Target, Vacuolar protein 14 C-terminal Fig4-binding domain-containing protein, from asterids: MCTGYTLLKALSDPSDAVVLLVLEVHAVIAREPKHFRQLVVFLVHNFIIDNSLLEKRGALIIRRLCVLLDAERVYREVSTILEGESDLDFASIMVQVAKLYKLS
Starting binder, a nanobody and the first parent sequence: QVQLVESGGGLVQAGGSLRLSCVVSGSVSGLIRMGWYRQAPGKQRELVAAINELGKTLYVDSVKGRFTISKDNAKKTVYLQMNSLKPEDTADYFCNLKTLRGDFSDVWGQGTQVTVSS

Computed backbone of the complex, before any changes:
Amino acid sequence: MCTGYTLLKALSDPSDAVVLLVLEVHAVIAREPKHFRQLVVFLVHNFIIDNSLLEKRGALIIRRLCVLLDAERVYREVSTILEGESDLDFASIMVQVAKLYKLS
Amino acid sequence: QVQLVESGGGLVQAGGSLRLSCVVSGSVSGLIRMGWYRQAPGKQRELVAAINELGKTLYVDSVKGRFTISKDNAKKTVYLQMNSLKPEDTADYFCNLKTLRGDFSDVWGQGTQVTVSS
């Protein structure tokens, strides 16, 4: 199983192709609802801590997940996580997710 | 079972420094991030600083430039270096882990009190 360090390093790779490939692998695993939620939880918390990742790759990552998985479910899970975390900056992430959900 | 033990709190004059330590015992799977929170009397617990597995950090605006979060993976320890302390930094400071165990879990330490006198 890919560790959180390995996933983060791949998502931070300068090549978009590397980012997309690792997302395809994790999307296969995330077809199971439990693993889907784990992936979304992991991404949201890391987007908040690493704003550079969110700004440079957030749209690519979220758009790709919406294509590979259920876009409505991606939106709902992100919203649920952000509503449940009082210590998170919701504004920037919600704007990105809402834009991508409307485009799907 | 994962346990977090904080140390390093105490009484210090304004302008002084303290270094908090959080030792992690047990096996951690699915680690998302580690962090420090604080809670002053009558206030909600708030995030102070966080660090992820790549070493990326986040700080609340009120402590930027004064506090530094770091980790030592070999010692399974997370630190909070607190410089230029102000009376408004007085609080109970808690170490936290966010993990994927189950759906999502927070693990909390017992807290260590920091009191900054004017």
Nothing here was measured in a laboratory: the structures and the binding outcomes alike are computed predictions, and whether any design really binds is unknown.

What happens with E53D + T99N + D103Y? In the binder's CDR2, Glu53 lies against the target's Tyr5 and its side chain hydrogen-bonds to that residue's backbone. In CDR3, Asp103 rests on the target's Arg37, while Thr99 has no steady contact.

Prediction: The predicted effect is strongly negative, and the parent sequence stays as it was. The model finds no trustworthy placement for the variant, so no new contacts can be read. One likely factor is that aspartate is shorter than glutamate and may not reach Tyr5 as well.

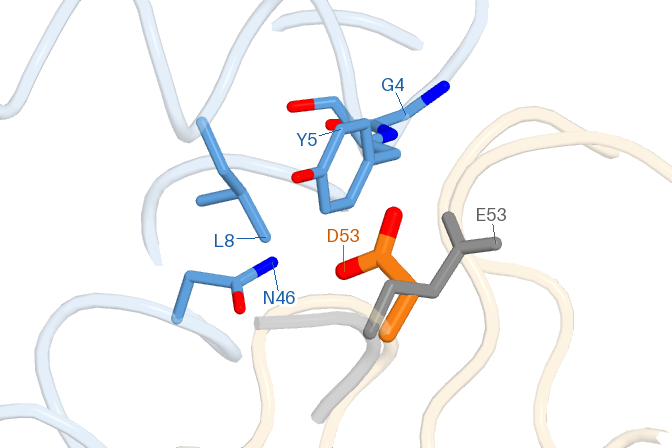
Close-up of E53D, laid onto the parent's pose, with the old side chain gray, the new one orange and target residues, including Tyr5 and Leu8, blue. Throughout, dashed lines are the polar contacts of just the one model drawn; the text goes by what most predictions agree on, which may be fewer bonds.

How does E53V + K56R + K98N compare? Glu53 makes the Tyr5 contacts just described. Lys56, also in CDR2, sits against the target's Asp50. Lys98, in CDR3, touches His45 and forms a salt bridge with the target's Glu85.

Prediction: This variant is much less likely to bind, by the model, and none of its swaps is kept. Again the pose is too uncertain to interpret. Asparagine has no charge to offer Glu85, and valine cannot hydrogen-bond through its side chain; either loss may contribute.

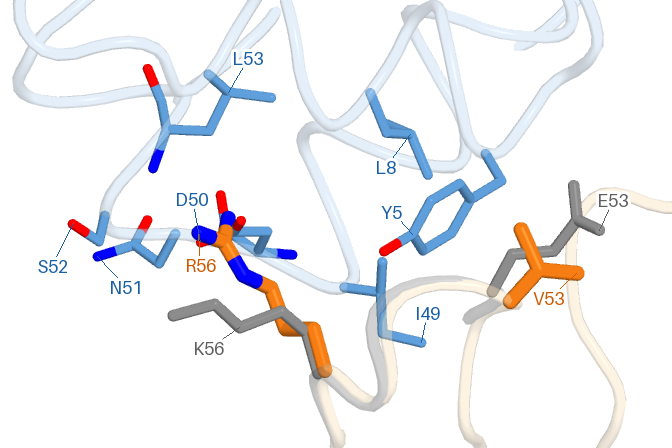
Close-up of E53V and K56R, laid onto the parent's pose, near the target's Tyr5, Ile49 and Asp50.

What does L58E + G102P + F104Y do? Leu58, in CDR2, rests on the target's Ile49. In CDR3, Phe104 covers Val41 and His45, and Gly102 has no steady contact.

Prediction: The variant comes out far behind the parent sequence, which is retained. No reliable interface emerges. A plausible reason is that L58E puts a charge where an oily side chain had met oily Ile49, though the three swaps cannot be separated.

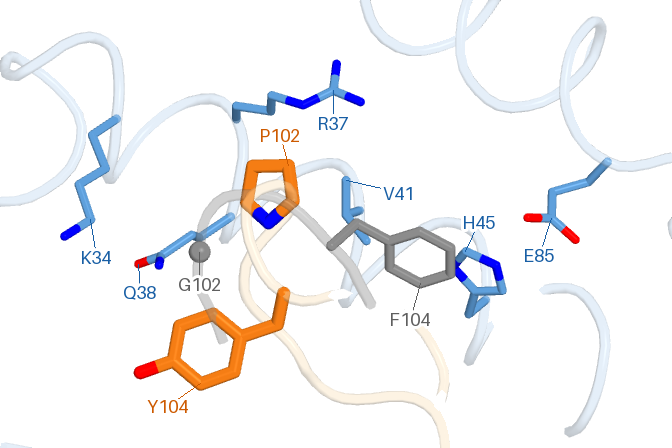
Close-up of F104Y and G102P, laid onto the parent's pose, near the target's Arg37, Gln38, Val41 and His45.

Would I51V + N52L + E53T help or hurt? All three positions are in CDR2. Ile51 only grazes the target's Ile49; Asn52 lies on Ile49 and hydrogen-bonds to Asn46; Glu53 holds Tyr5 as before.

Prediction: It is computed to be highly unfavorable, so the parent sequence carries on. The model cannot place the variant with confidence. Leucine's side chain cannot replace the hydrogen bond to Asn46, which probably matters here.

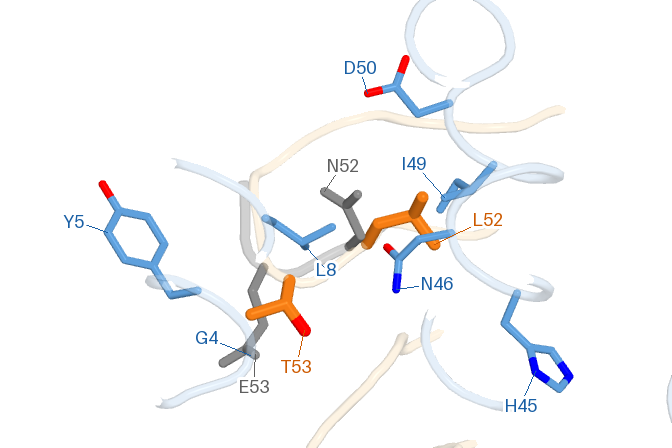
Close-up of N52L and E53T, laid onto the parent's pose, near the target's Tyr5, Asn46 and Ile49.

What follows from I32L + K98E + F104N? Ile32, in CDR1, leans on the target's His45. Lys98 touches His45 and pairs with Glu85, and Phe104 covers Val41 and His45.

Prediction: The modelled interface deteriorates badly, to the point that no dependable pose remains, and the swaps are discarded. K98E sets a negative charge near the negative Glu85, so repulsion is a reasonable suspect.

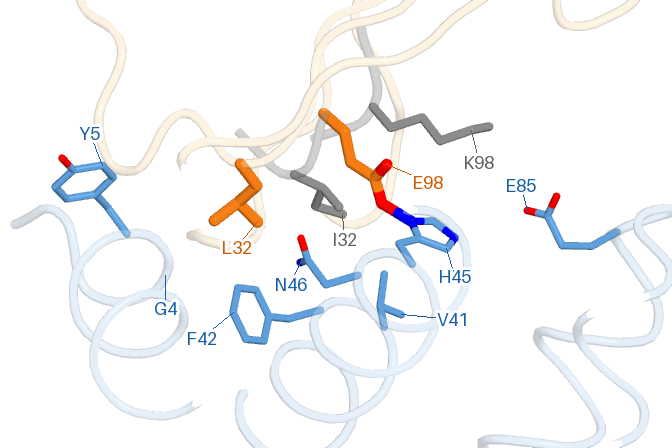
Close-up of I32L and K98E near the target's Phe42, His45 and Glu85.

Now three neighbors in CDR3: what does L100N + R101D + F104T do? Leu100 rests on the target's Gln38 and Val41, Arg101 has no steady contact, and Phe104 covers Val41 and His45.

Prediction: The variant comes out ahead and becomes the new parent sequence. Asn100 now lies along Gln38, with one hydrogen bond from its own backbone to Gln38 and another from its side chain to Gln38's backbone. Asp101 grazes Gln38, and Thr104 only brushes Arg37 and Val41. Elsewhere, the binder's Arg33 gains contact with Ile49, while Asp103 loses Arg37. The new polar contacts at Gln38 probably help, but the swaps were not tested singly.

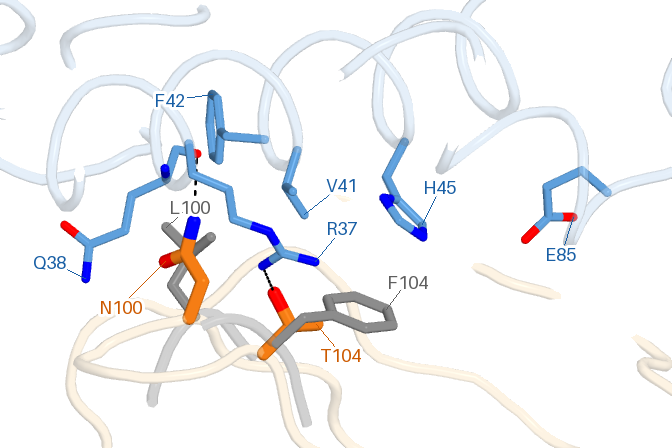
Close-up of L100N and F104T near the target's Arg37, Gln38, Val41 and His45.

How does G30N + E53M + T104Y fare? Gly30, in CDR1, has no steady contact. Glu53 rests on the target's Gly4 and Tyr5 and hydrogen-bonds to Tyr5's backbone. Thr104 merely brushes Arg37 and Val41.

Prediction: The predicted effect is negative, and the parent sequence holds. Asn30 still touches nothing steadily. Met53 keeps Tyr5 but loses the hydrogen bond, a likely cost since its side chain is nonpolar. Tyr104 gains Val41 and His45, including a hydrogen bond to His45, yet this does not rescue the variant.

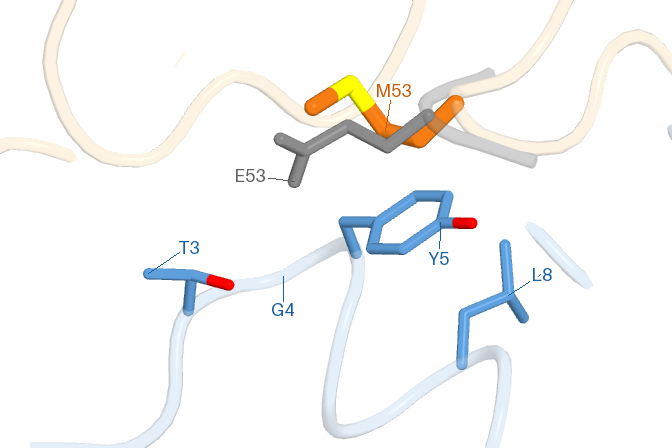
Close-up of E53M near the target's Gly4, Tyr5 and Leu8.

What does S29F + R33S + S105T change? Ser29, in CDR1, and Ser105, in CDR3, lack steady contacts. Arg33, in CDR1, lies against the target's Ile49.

Prediction: This variant is less likely to bind, by the model, and is set aside. The binder shifts its pose: Ser33 now meets His45, Thr105 grazes Arg37, and Phe29 remains without a steady contact. The shift blurs any single cause, and the contacts do not settle it.

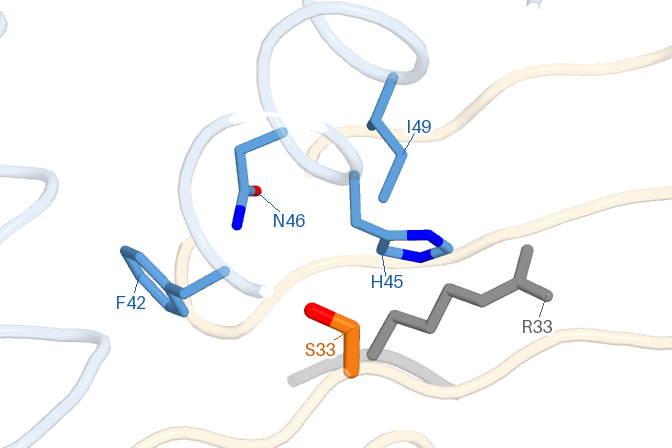
Close-up of R33S near the target's His45, Asn46 and Ile49.

Are the gentler swaps L31V + L54M + K98R tolerated? Leu31, in CDR1, grazes the target's Phe42. Leu54, in CDR2, covers Tyr5, Leu8 and Lys9. Lys98 rests on His45.

Prediction: The variant falls behind the parent sequence, which is kept. Val31 and Met54 retain the same contacts, while Arg98 adds a hydrogen bond to His45 and a salt bridge with Glu85. The contacts therefore do not explain the loss.

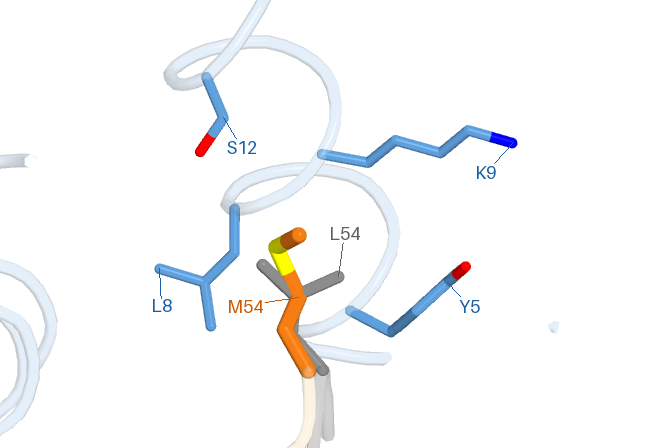
Close-up of L54M near the target's Tyr5, Leu8 and Lys9.

What about N52L + L54W + T57M, all in CDR2? Asn52 touches the target's Leu8 and Ile49 and hydrogen-bonds to Asn46. Leu54 covers Tyr5, Leu8 and Lys9, and Thr57 just grazes Ile49.

Prediction: It is computed to be highly unfavorable, and the parent sequence remains. No pose is credible enough to read. Losing the Asn46 hydrogen bond is a likely contributor, and tryptophan's bulk may add to the trouble.

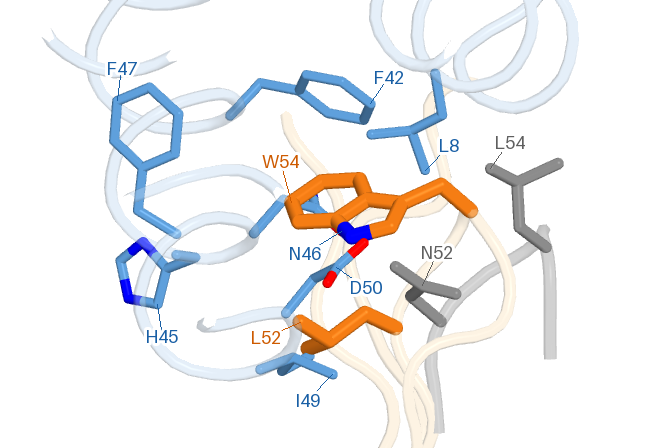
Close-up of L54W and N52L, laid onto the parent's pose, near the target's Leu8, Asn46 and Ile49.

What if L54G + K56N + N100L are combined? Leu54 covers Tyr5, Leu8 and Lys9; Lys56 sits against Asp50; Asn100 holds Gln38 through contact and its two hydrogen bonds.

Prediction: The modelled interface deteriorates sharply, with no settled pose, so nothing is carried over. Glycine has no side chain to cover the Tyr5 and Leu8 surface, and leucine cannot supply asparagine's side-chain hydrogen bond; both may count.

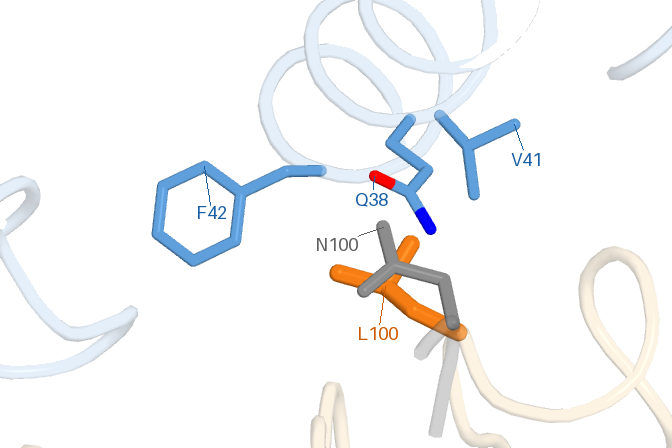
Close-up of N100L near the target's Gln38, Val41 and Phe42.

Does L54Y + N100D + D101E do better? Leu54 and Asn100 have the contacts just given, and Asp101 grazes the target's Gln38.

Prediction: No; the predicted effect is strongly negative, and the parent sequence stands. The placement is again unreliable. N100D introduces a negative charge in place of a neutral amide, which may upset the fit at Gln38, though L54Y could equally be involved.

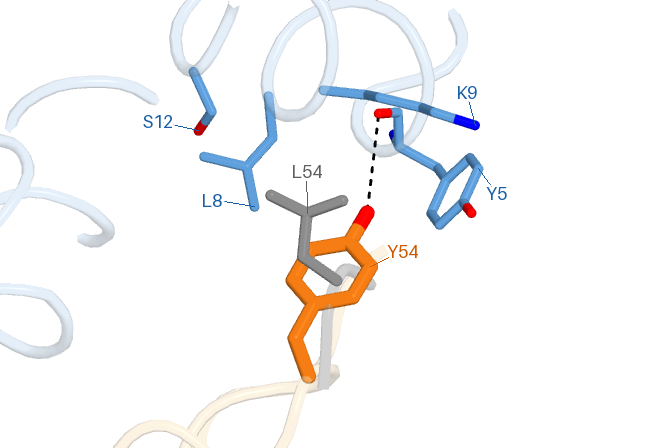
Close-up of L54Y near the target's Tyr5, Leu8 and Lys9.

What does G30N + R33S + T104P do? Gly30 has no steady contact, Arg33 lies against Ile49, and Thr104 brushes Arg37 and Val41.

Prediction: The modelled interface improves, and this variant becomes the parent sequence. Pro104 now rests on Arg37, Gln38 and Val41, Ser33 only grazes Ile49, and Asn30 still has no steady contact. Proline's nonpolar surface plausibly suits Val41, but credit is shared among the swaps.

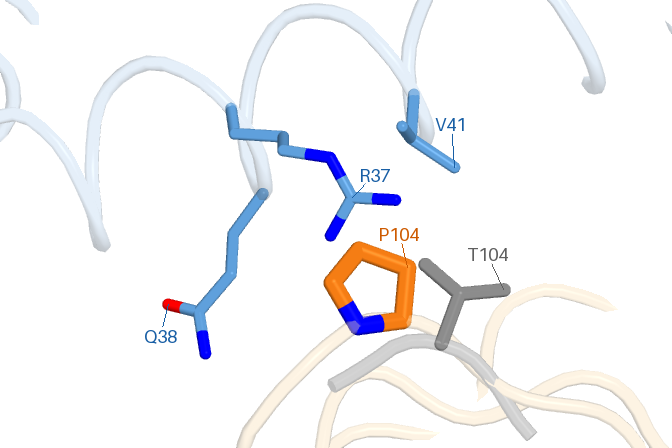
Close-up of T104P near the target's Arg37, Gln38 and Val41.

How does K56Y + L58M + K98Y compare? Lys56 sits against the target's Asp50, Leu58 against Ile48 and Ile49, and Lys98 against His45.

Prediction: The variant is much less likely to bind, by the model, and the parent sequence is unchanged. It has no confident placement. Two positive charges disappear, one of them beside the negative Asp50, which may be part of the reason.

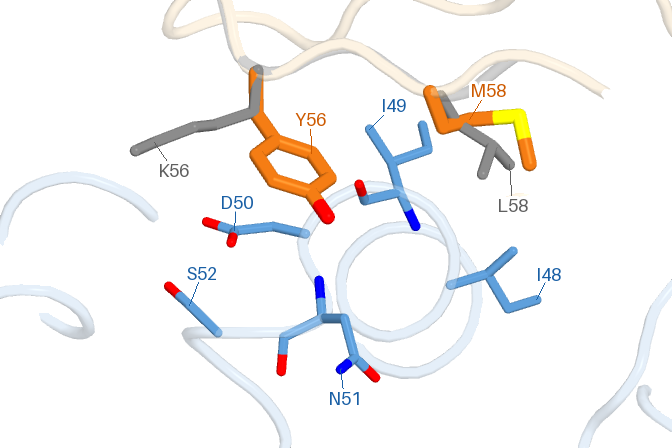
Close-up of K56Y and L58M, laid onto the parent's pose, near the target's Ile48, Ile49 and Asp50.

What results from S33R + I51L + G102K? Ser33 and Ile51 each graze the target's Ile49, while Gly102 hydrogen-bonds to Gln38 through its backbone.

Prediction: It comes out far behind, and the swaps are dropped. Arg33 gains contact with Ile49 and a salt bridge with Glu85, and Leu51 grazes Ile49 as before. Lys102, however, only brushes Gln38. That lost hydrogen bond may outweigh the gained charge pair.

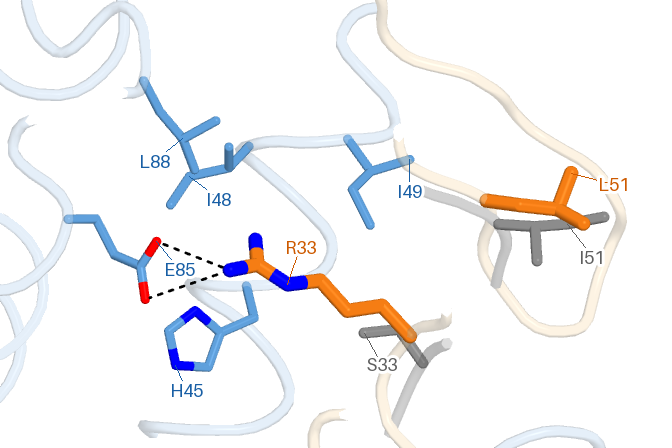
Close-up of S33R and I51L near the target's Ile48, Ile49 and Glu85.

And E53R + N100K + D103N? Glu53 rests on the target's Tyr5, Asn100 holds Gln38 with its two hydrogen bonds, and Asp103 has no steady contact.

Prediction: The variant is computed to be highly unfavorable, leaving the parent sequence in place. No firm pose survives. Lysine is longer than asparagine and charged, so it may not fit the same close contact with Gln38; E53R also reverses a charge.

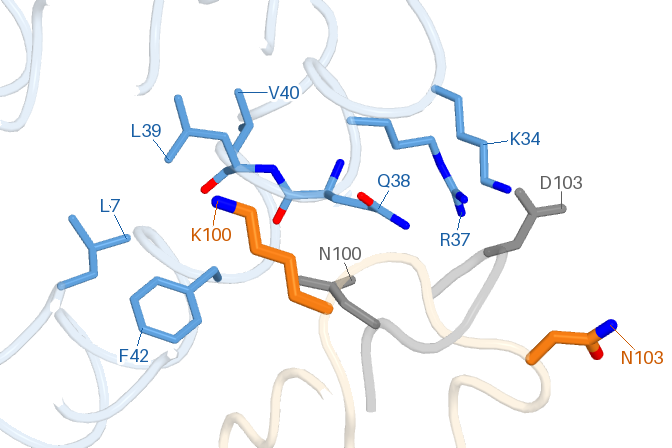
Close-up of N100K and D103N, laid onto the parent's pose, near the target's Lys34, Arg37 and Gln38.

The best design overall is therefore the G30N + R33S + T104P variant, which also carries L100N + R101D from the earlier gain. It is predicted to be far better than the starting binder, with moderate confidence in its modelled interface.

Final binder: QVQLVESGGGLVQAGGSLRLSCVVSGSVSNLISMGWYRQAPGKQRELVAAINELGKTLYVDSVKGRFTISKDNAKKTVYLQMNSLKPEDTADYFCNLKTNDGDPSDVWGQGTQVTVSS

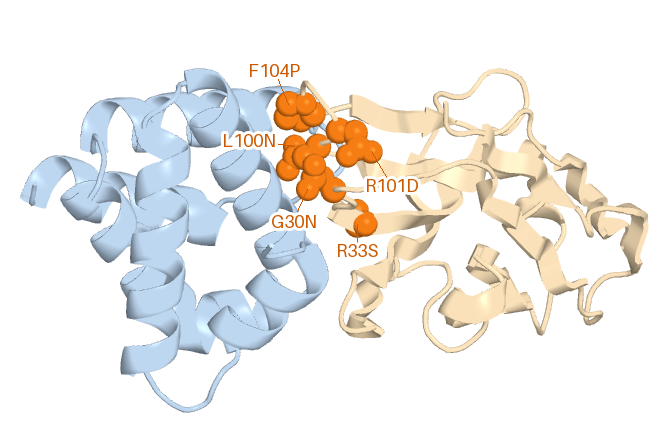
The whole final complex, with the target pale blue, the binder pale orange and the side chains that differ from the start shown as orange spheres.

What does this target want from a binder? The predictions favor a compact polar residue at CDR3 position 100: asparagine holds Gln38, and variants with leucine, aspartate or lysine there all fare much worse. Beside it, Gly102 is best left alone, and proline at 104 is favored over threonine, with its partners sharing the credit. In CDR2, keep Asn52 for Asn46, leucine at 54 for Tyr5, Leu8 and Lys9, leucine at 58 for Ile48 and Ile49, and Lys56 beside Asp50. Glu53 also seems worth keeping, since all five replacements lose, although its hydrogen bond to Tyr5 is absent from the final model. Lys98 suits the area around His45 and Glu85, and even arginine does not improve on it. Avoid a negative charge at 98 or 58, and bulky aromatics at 54. Position 33 stays open, because serine appears in both a losing and a winning variant. Most swaps were tested in groups, so these are leanings rather than rules.